The surface that the binder covers on this target, an HTH crp-type domain-containing protein from bacteria, is a mixed one. Acidic side chains line part of a helix near the C-terminus, a tryptophan and a leucine offer greasy surface beside them, and a strand and loop from earlier in the chain complete the patch. Domains of this family typically bind DNA. The binder is an antibody Fv, with a heavy chain (HC) and a light chain (LC). Everything below is prediction: the structures are modelled, and the changes in binding are computed, not measured.

Target sequence: MIGNLALLDVYARVARIIRDLAQKQGEPVDGGLLIKERPTQQEIAGLIGTSRETVSRALNDFTRRGLLEMQGKKILVRWGFLQKVEDAA

Starting design, HC then LC: VH: EVQLLESGGGLVQPGGSLRLSCAASGFTFSDHRMSWVRQAPGKGLEWVSAITRRRGITYYADSVKGRFTISRDNSKNTLYLQMNSLRAEDTAVYYCVKEIFSEGGKYGYILESWGRGTTVTVSS VL: QSVLTQPPSVSEAPGQRVTIACSGSSSKIASGGASWYQQLPGKAPTLLIYYNNKRASGVSDRFSGSKSGTSASLAISGLQSEDEADYYCAAFDYRSNSWVFGGGTKVTVL

Backbone model:
């Protein structure tokens, strides 16, 4: 129970970093905002105080749900991702 | 059938206040971002304010920020716009607009359905 | 600054084609695409086109949309008298979570 609450908080923090990056420097393309060069998962983990593996799981979850599309250093942030982060805030 | 019925418009003096309401039906109100858009006589459309579907996060055009407050009551399927410190330039028809988020979020937000409008006149 | 620019009016004979340009900064047009609204005299606006080129349900295929760079375009082919209206482009700005409209274009059928 406590572990699940902490994990959800980490997922929310990862999502906010991605949203902020997409809004600041994302290039509008078909389907969303394209981040051309994302922070590494290790850099994200350092920013929010968690493991790279936890960040990887969060990003994989967002991708599986169709909210992100990972393309190496690029991330397509779909419009639905931005809406869900806005709703959760 | 989606219906958006605005009310609460009228004649008011500068510095006065009005509260607009928009009664929504024909869709799940709490699933949609909502906006107010206005149109001054003989002029184009101007976006005024929006509110998110569940948490009620609000956004405002610079021209109304600090004077207008958007709100919603999801239990009553009603959108509101509280307008304070009204000015002559606020004279317009005010439209309630249902936004949709295209299936799966593929195409982003769309101003899908518009009400008939309610007229606000700010005059001495 | 964050303004979408449209011509104030266009006109053409029945059966012909008109186009309406809508231009703005890349952060406006490209941030979710352009949408187009028809406002018949004395009526509320209605959605015609969203995300540059997608027609709303029930909209005639005489209406089409396109985008090139920071400019979007609405075309009306087979112009009919009932097409006389004001047409507005709009874009959603994900940076400010707000909408911006063009100034509108009055279409006249000669």
């Amino acid at each position: 129970m406590i572990g699940n609450l902490a994990l959800l908080d980490v997922y929310a923090r990862v999502a906010r970093i991605i949203r902020d990056l997409a809004q600041k420097q994302g290039e509008p393309v078909d389907g969303g905002l394209l981040i051309k060069e994302r922070p590494t998962q290790q850099e994200i983990a350092g920013l929010i105080g968690t493991s790279r593996e936890t960040v990887s799981r969060a990003l994989n979850d967002f991708t599986r749900r169709g909210l992100l599309e990972m393309q190496g250093k690029k991330i397509l942030v779909r419009w639905g991702f931005l809406q869900k982060v806005e709703d959760a805030a | 059938e989606v219906q958006l019925l605005e009310s609460g418009g009228g004649l008011v003096q500068p510095g006065g206040s009005l509260r607009l309401s928009c009664a929504a039906s024909g869709f799940t109100f709490s699933d949609h971002r909502m906006s107010w858009v206005r149109q001054a006589p003989g002029k184009g459309l101007e976006w005024v304010s929006a509110i998110t579907r569940r948490r009620g996060i609000t956004y405002y055009a610079d021209s109304v920020k600090g004077r207008f407050t958007i709100s919603r009551d999801n239990s009553k399927n009603t959108l509101y716009l509280q307008m304070n410190s009204l000015r002559a330039e606020d004279t317009a028809v005010y439209y309630c607009v249902k936004e949709i988020f295209s299936e799966g979020g593929k195409y982003g937000y769309i101003l899908e359905s518009w009400g008939r409008g309610t007229t606000v006149t700010v005059s001495s | 600054q964050s303004v979408l620019t449209q011509p104030p009016s266009v006109s053409e004979a029945p059966g012909q084609r008109v186009t309406i340009a809508c231009s703005g900064s890349s952060s406006k047009i490209a941030s979710g695409g352009a949408s187009w609204y028809q406002q018949l005299p004395g009526k509320a606006p209605t959605l015609l086109i969203y995300y540059n080129n997608k027609r709303a349900s029930g909209v005639s295929d005489r209406f089409s949309g396109s985008k090139s760079g920071t400019s979007a375009s609405l075309a009306i082919s087979g112009l009919q008298s009932e097409d006389e209206a004001d047409y507005y482009c709009a874009a959603f700005d994900y940076r400010s979570n707000s909408w911006v409209f063009g100034g509108g274009t009055k279409v006249t059928v000669l």

Residues are numbered sequentially along each chain, not by an antibody scheme. In the starting model, HC covers the acidic helix. From CDR-H2, Arg53 forms a salt bridge with target Asp87, Arg55 lies against Asp87, Ala88 and Ala89, and Tyr59 hydrogen-bonds to Glu86. From CDR-H3, Phe101 sits on Trp79, Gly80 and Gln83. LC reaches the rest: Tyr94 in CDR-L3 covers Trp79 and Leu82, its neighbour Arg95 hydrogen-bonds to the backbone of Gln23, and Ala30 in CDR-L1 touches Pro28. This starting design is the first current lead.

The first design carries two substitutions, tryptophan in place of HC Arg55 in CDR-H2 and tryptophan in place of HC Tyr107 in CDR-H3. It ranks lower, and the lead stays. Arg55 lies along Asp87, Ala88 and Ala89, while Tyr107 only grazes Trp79. The model finds no placement it trusts for the new pair, so there are no new contacts to compare. Losing a positive charge beside Asp87 may contribute, but the two changes cannot be separated.

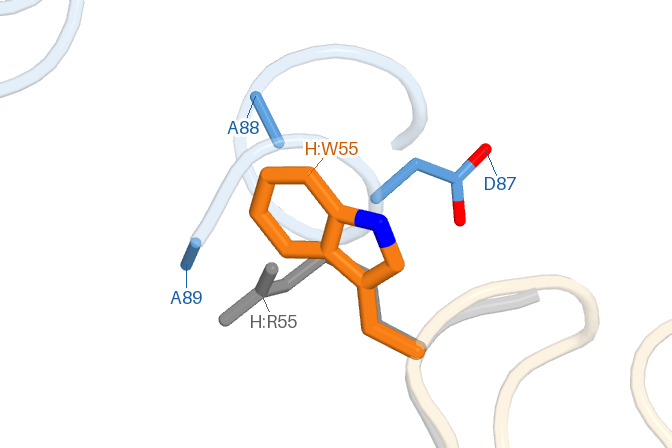
Tryptophan in place of HC Arg55, laid onto the earlier design's pose, with the old side chain gray, the new one orange, and target Asp87, Ala88 and Ala89 blue. The close-ups each come from a single predicted structure, whose polar contacts are dashed; the text follows the consensus of the predictions, so the two can differ.

Next comes serine in place of LC Tyr94, in CDR-L3. This design ranks lower than the current lead, which is kept. The tyrosine spreads over Trp79 and Leu82, and its backbone hydrogen-bonds to Gln23. With serine the predicted complex is no longer reliable. A likely reason is size: serine is too small to cover the same greasy surface.

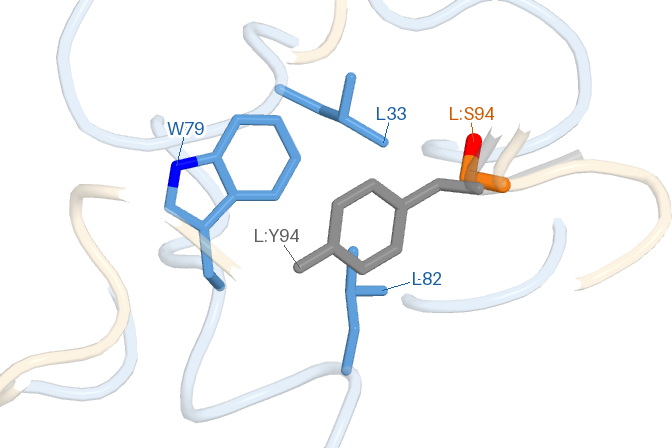
Serine in place of LC Tyr94, laid onto the earlier design's pose, with target Leu33, Trp79 and Leu82.

One position along, phenylalanine in place of LC Arg95 also ranks lower, and the lead is unchanged. The arginine side chain hydrogen-bonds to the backbone of Gln23. Phenylalanine has no polar group to replace that bond, which probably matters, though the model gives no dependable view of where the new ring goes.

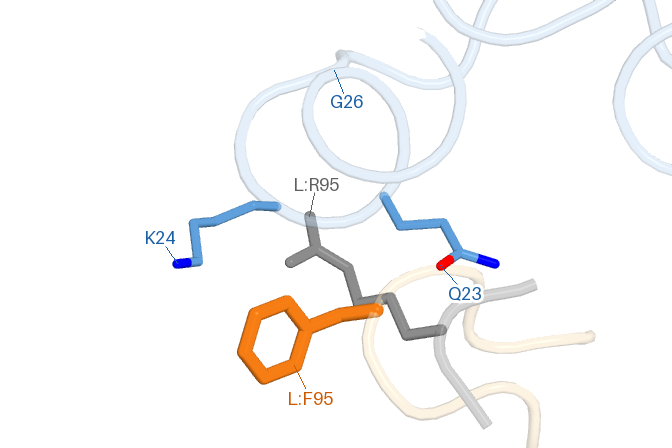
Phenylalanine in place of LC Arg95, with target Gln23, Lys24 and Gly26.

The design with asparagine in place of LC Tyr94 returns to the position beside Trp79 and Leu82. It ranks lower, so the same lead carries on. Asparagine is polar and lacks an aromatic ring, so it is presumably a poor substitute on this greasy patch. As with serine, the modelled interface cannot be trusted in detail.

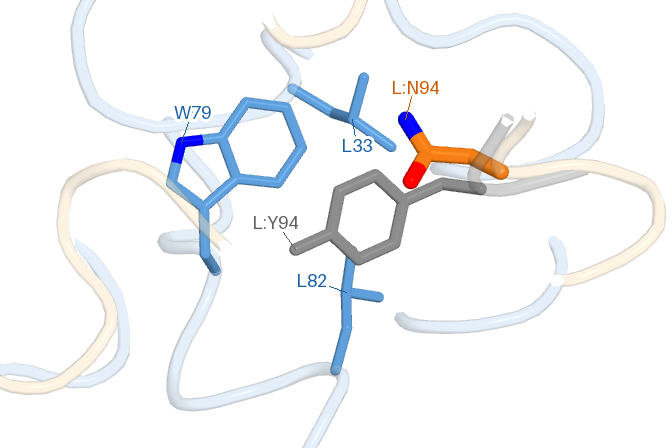
Asparagine in place of LC Tyr94, laid onto the earlier design's pose, with target Leu33, Trp79 and Leu82.

Phenylalanine in place of HC Tyr59, in CDR-H2, removes a single hydroxyl group. The result ranks lower, and the lead remains. Tyr59 both rests on Glu86 and hydrogen-bonds to it. Phenylalanine keeps the ring but cannot make that bond, the simplest explanation for the drop, although the new complex is not confidently placed.

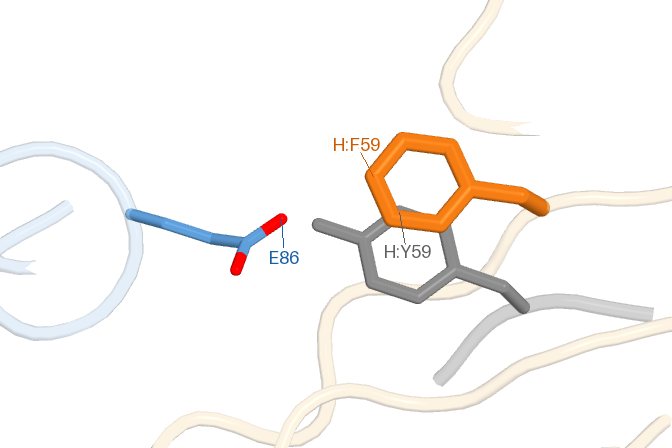
Phenylalanine in place of HC Tyr59, with target Glu86.

Also in CDR-H2, serine in place of HC Thr52 trims one methyl group. This design ranks higher and becomes the current lead. Serine still sits against Glu86, as threonine did, and the neighbouring arginines gain contacts: Arg53 hydrogen-bonds to Gln83, Arg54 lies on Asp87, and Arg55 hydrogen-bonds to the backbone of Asp87. The smaller side chain may give them room to settle.

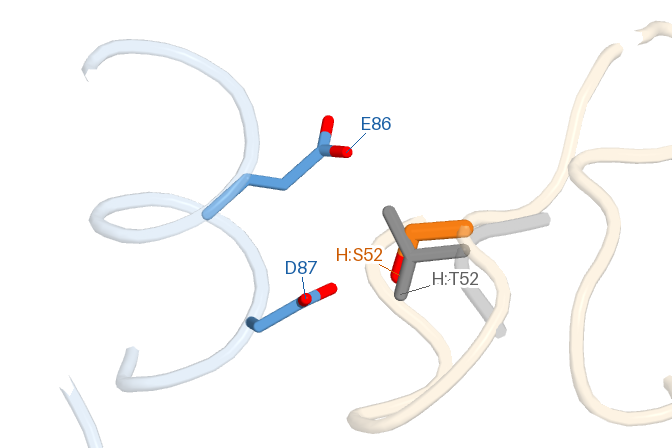
Serine in place of HC Thr52, with target Glu86 and Asp87.

The following design pairs tryptophan in place of HC Arg53 with valine in place of HC Phe101. It ranks lower and is set aside. Tryptophan still hydrogen-bonds to Asp87 and packs against it, but the salt bridge and the bond to Gln83 are gone. Valine keeps contact with Gln83 and loses Trp79 and Gly80. A new salt bridge from HC Arg33 to Glu86 does not make up the difference. Lost charge and lost aromatic surface are both plausible causes, and the pair hides their shares.

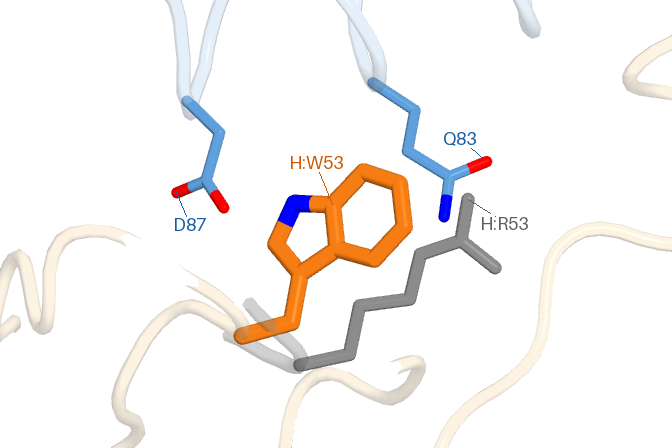
Tryptophan in place of HC Arg53, with target Gln83 and Asp87.

Threonine in place of HC Gly104, in CDR-H3, is joined by valine in place of LC Ile29, in CDR-L1. Together they rank higher, and this design is the new current lead. Neither residue steadily touches the target before or after. Elsewhere, the HC Gly105 backbone gains a hydrogen bond with the backbone of Gly80, while LC Tyr51 loses its bond to Asp30. These contacts do not clearly explain the gain.

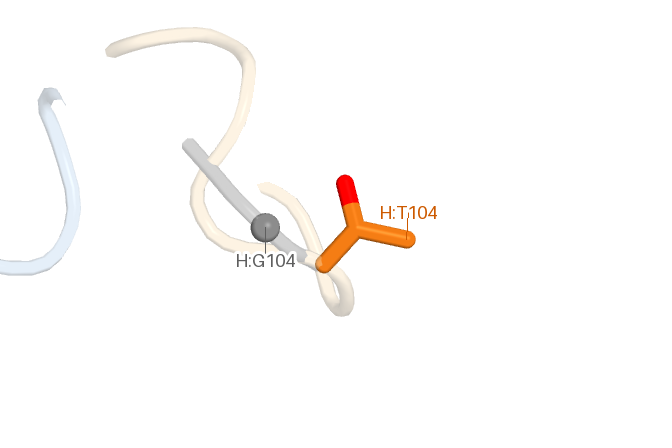
Threonine in place of HC Gly104, with no target residue close enough to be drawn.

With glycine in place of HC Ser52, the design ranks lower and the lead holds. Serine rests on Glu86; glycine, with no side chain, scarcely reaches it. Several arginine contacts appear, including a salt bridge from HC Arg33 to Glu86, but the Gly105 backbone bond to Gly80 disappears. The lost serine contact is a reasonable, if partial, explanation.

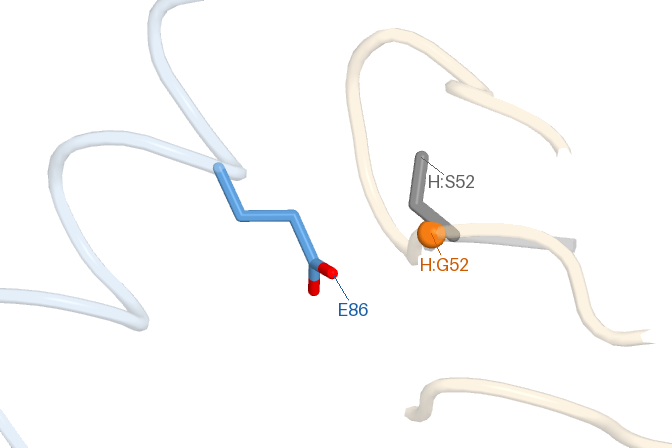
Glycine in place of HC Ser52, with target Glu86.

Leucine in place of HC Arg53 is tried alone. The design ranks far lower, and the lead does not change. Arg53 forms a salt bridge with Asp87 and hydrogen-bonds to Gln83. Leucine is uncharged and can do neither, which fits the large drop, and the model offers no trustworthy arrangement in its place.

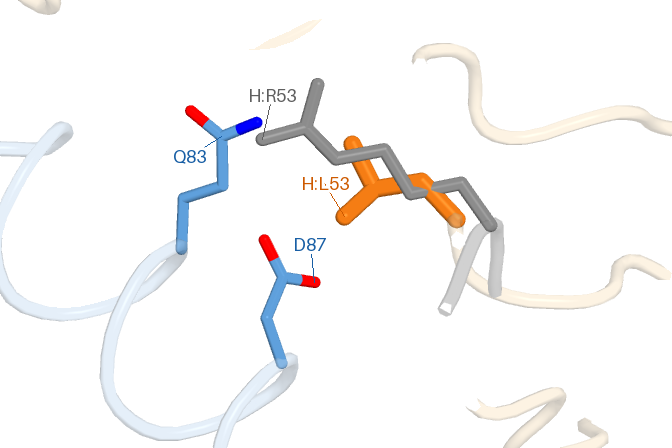
Leucine in place of HC Arg53, with target Gln83 and Asp87.

Arginine in place of LC Tyr94 brings a long, charged side chain to the spot over Leu33, Trp79 and Leu82. Its rank falls far below that of the current lead, which stays. Arginine has length but no aromatic ring, and its charge probably suits this greasy pocket poorly. Once again, the predicted placement is too uncertain to read contacts from.

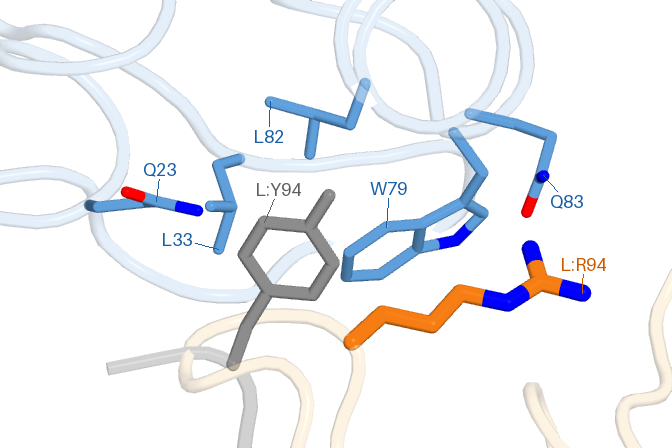
Arginine in place of LC Tyr94, with target Gln23, Leu33, Trp79, Leu82 and Gln83.

In CDR-L1, methionine takes the place of LC Gly32. The design ranks higher and becomes the current lead. Glycine has only a marginal contact with Trp79, whereas methionine rests on Pro28, adding nonpolar surface where there was no side chain. LC Tyr51 also regains its hydrogen bond to Asp30, though the Gly105 bond to Gly80 is lost.

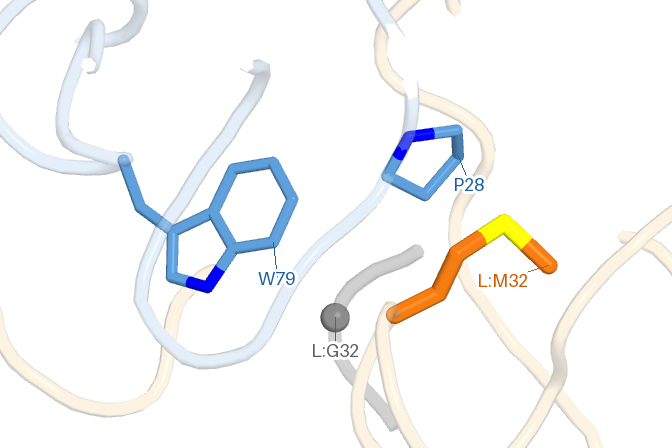
Methionine in place of LC Gly32, with target Pro28 and Trp79.

Phenylalanine in place of HC Arg33, in CDR-H1, ranks far lower, leaving the lead as it is. In that lead, Arg33 forms a salt bridge with Glu86. Phenylalanine cannot, and sits on Gln83 instead. The whole pose shifts as well: HC Tyr109 loses its hydrogen bond to Glu86, Phe101 leaves Trp79 for Lys84, and Arg55 comes near target Arg16, a like charge. Loss of the positive charge is the likeliest starting point.

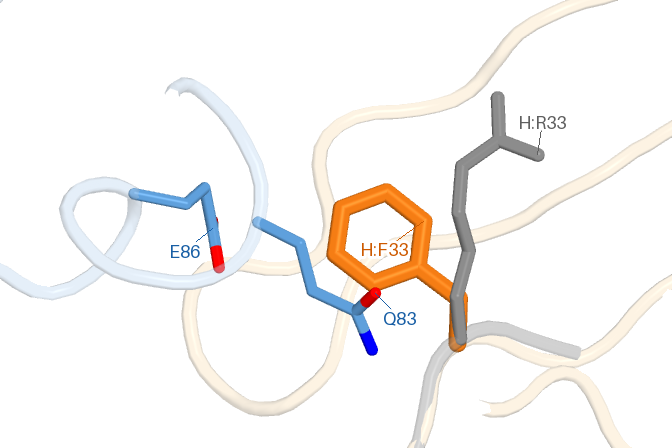
Phenylalanine in place of HC Arg33, with the old binder laid onto the new pose and target Gln83 and Glu86 shown.

Proline in place of HC Gly108, in CDR-H3, ranks higher and is carried forward as the current lead. Glycine hardly meets Trp79, while proline packs against it, probably because its nonpolar ring suits the tryptophan. The design improves despite losing contacts from Arg55 to Ala89, Phe101 to Gly80 and LC Tyr51 to Asp30.

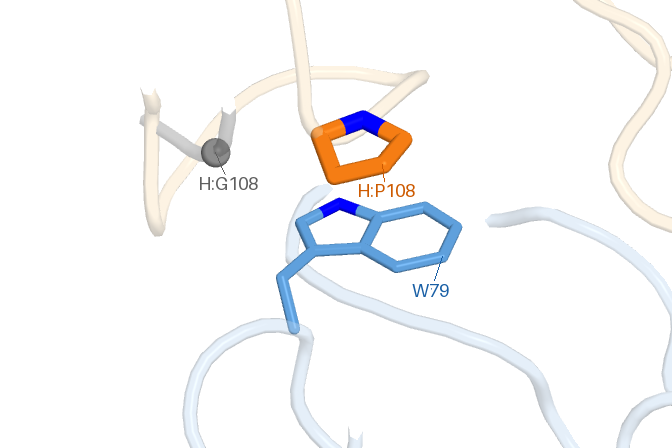
Proline in place of HC Gly108, with target Trp79.

Aspartate in place of HC Glu112 and alanine in place of LC Gly33 come together in the next design. It ranks level with the current lead, which is retained. Neither position has a steady contact with the target, before or after, so a flat result is unsurprising. HC Arg55 does regain its contact with Ala89.

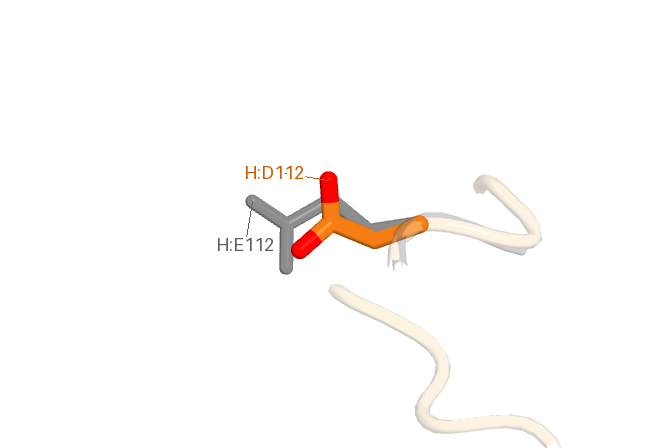
Aspartate in place of HC Glu112, with no target residue close enough to be drawn.

Aspartate in place of HC Glu112 returns, now alongside aspartate in place of HC Ser102. This design ranks higher and becomes the current lead. Both positions are in CDR-H3, yet residue 102 only brushes the target and residue 112 does not reach it. The pose shifts: Arg55 meets Ala89, the Gly105 backbone bonds to that of Gly80, and the Tyr107 backbone bonds to Gln83, while Arg53 gives up its contacts with Gln83. Why two acidic residues should favour this pose is not clear from the contacts.

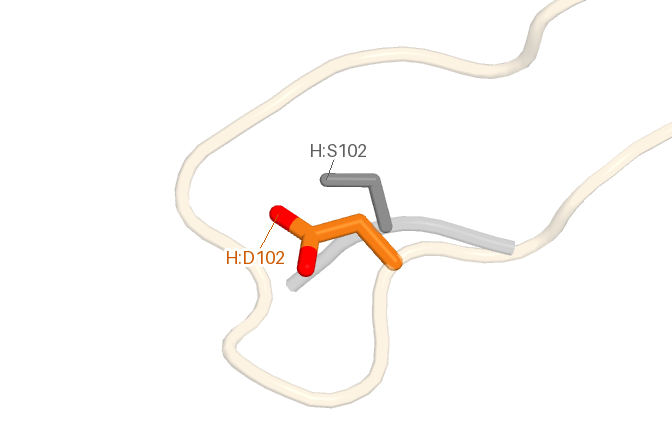
Aspartate in place of HC Ser102, with the old binder laid onto the new pose and no target residue close enough to be drawn.

Lysine in place of HC Pro108 is combined with tyrosine in place of LC Met32. The design ranks far lower, and the lead stands. Both newcomers keep their local contacts, lysine on Trp79 and tyrosine on Pro28. The losses lie elsewhere in a shifted pose: the Arg33 salt bridge with Glu86, the packing of Tyr59 on Glu86, and the Gly105 backbone bond. Those losses fit the drop, but which substitution brings them about cannot be told.

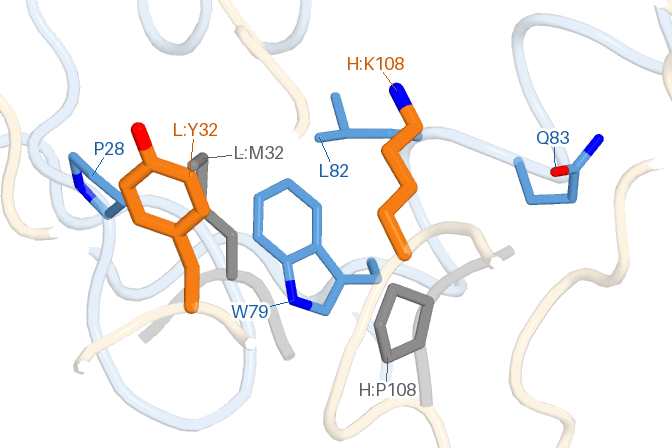
Lysine in place of HC Pro108 and tyrosine in place of LC Met32, with target Pro28, Trp79, Leu82 and Gln83.

Glycine in place of LC Ser31, in CDR-L1, ranks lower, so the lead is kept. Serine lies against Pro28 and Val29; glycine, lacking a side chain, makes only faint contact there. HC Phe101 gains Trp79 and Gly80, but LC Tyr94 loses its contacts with Gln83 and the Tyr107 backbone bond goes too. The missing side chain is a likely contributor.

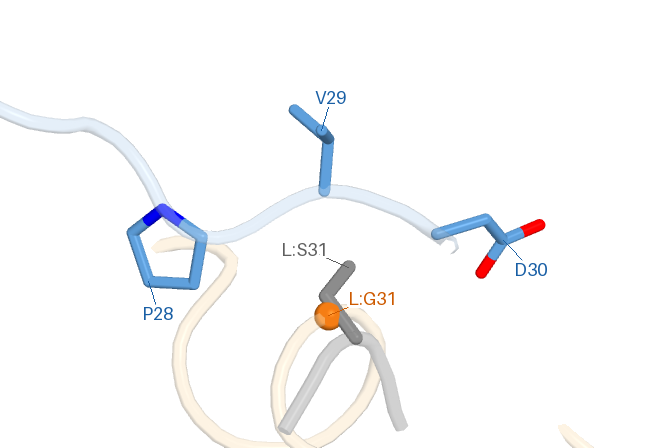
Glycine in place of LC Ser31, with target Pro28, Val29 and Asp30.

The best design overall is therefore the one that introduced aspartate at HC 102 and 112, on top of the earlier gains. It ranks far higher than the starting design, and its interface is modelled with confidence.

Final design, HC then LC: VH: EVQLLESGGGLVQPGGSLRLSCAASGFTFSDHRMSWVRQAPGKGLEWVSAISRRRGITYYADSVKGRFTISRDNSKNTLYLQMNSLRAEDTAVYYCVKEIFDETGKYPYILDSWGRGTTVTVSS VL: QSVLTQPPSVSEAPGQRVTIACSGSSSKVASMGASWYQQLPGKAPTLLIYYNNKRASGVSDRFSGSKSGTSASLAISGLQSEDEADYYCAAFDYRSNSWVFGGGTKVTVL

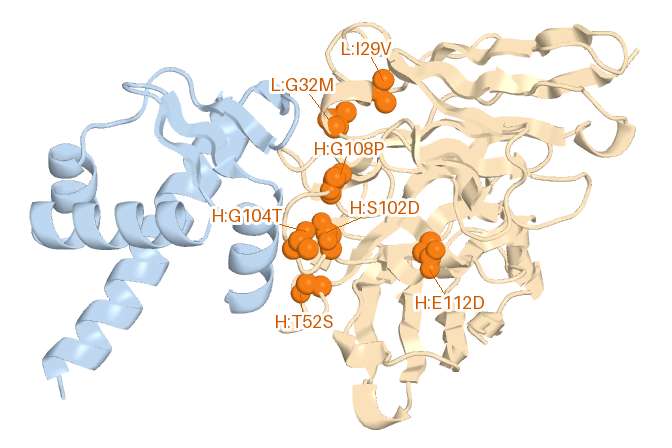
The whole final complex, with the target pale blue, the binder pale orange, and the side chains that differ from the start shown as orange spheres.

What this target wants, as far as the predictions go, is positive charge from HC over its acidic helix. Arg33 pairs with Glu86 and Arg53 with Asp87, and the uncharged replacements tested alone at these positions rank far lower. Tyr59 should keep its hydroxyl for Glu86, and position 52 favours a small side chain that still reaches Glu86: serine over both threonine and glycine. Around Trp79 and Leu82, LC Tyr94 should stay a large aromatic, since serine, asparagine and arginine all rank lower. Proline at HC 108 adds nonpolar contact with Trp79. On the strand side, LC Met32 and Ser31 cover Pro28, and Arg95 is better left polar than made phenylalanine. Less certain are HC Arg55 and Phe101, as well as lysine at HC 108 and tyrosine at LC 32, because they were changed only in pairs. The gains at HC 102, 104 and 112 and LC 29 also came in pairs, without a clear contact to explain them. The predictions advise against removing the arginines that face Glu86 and Asp87, shrinking or charging Tyr94, and putting glycine where a small side chain already touches the target.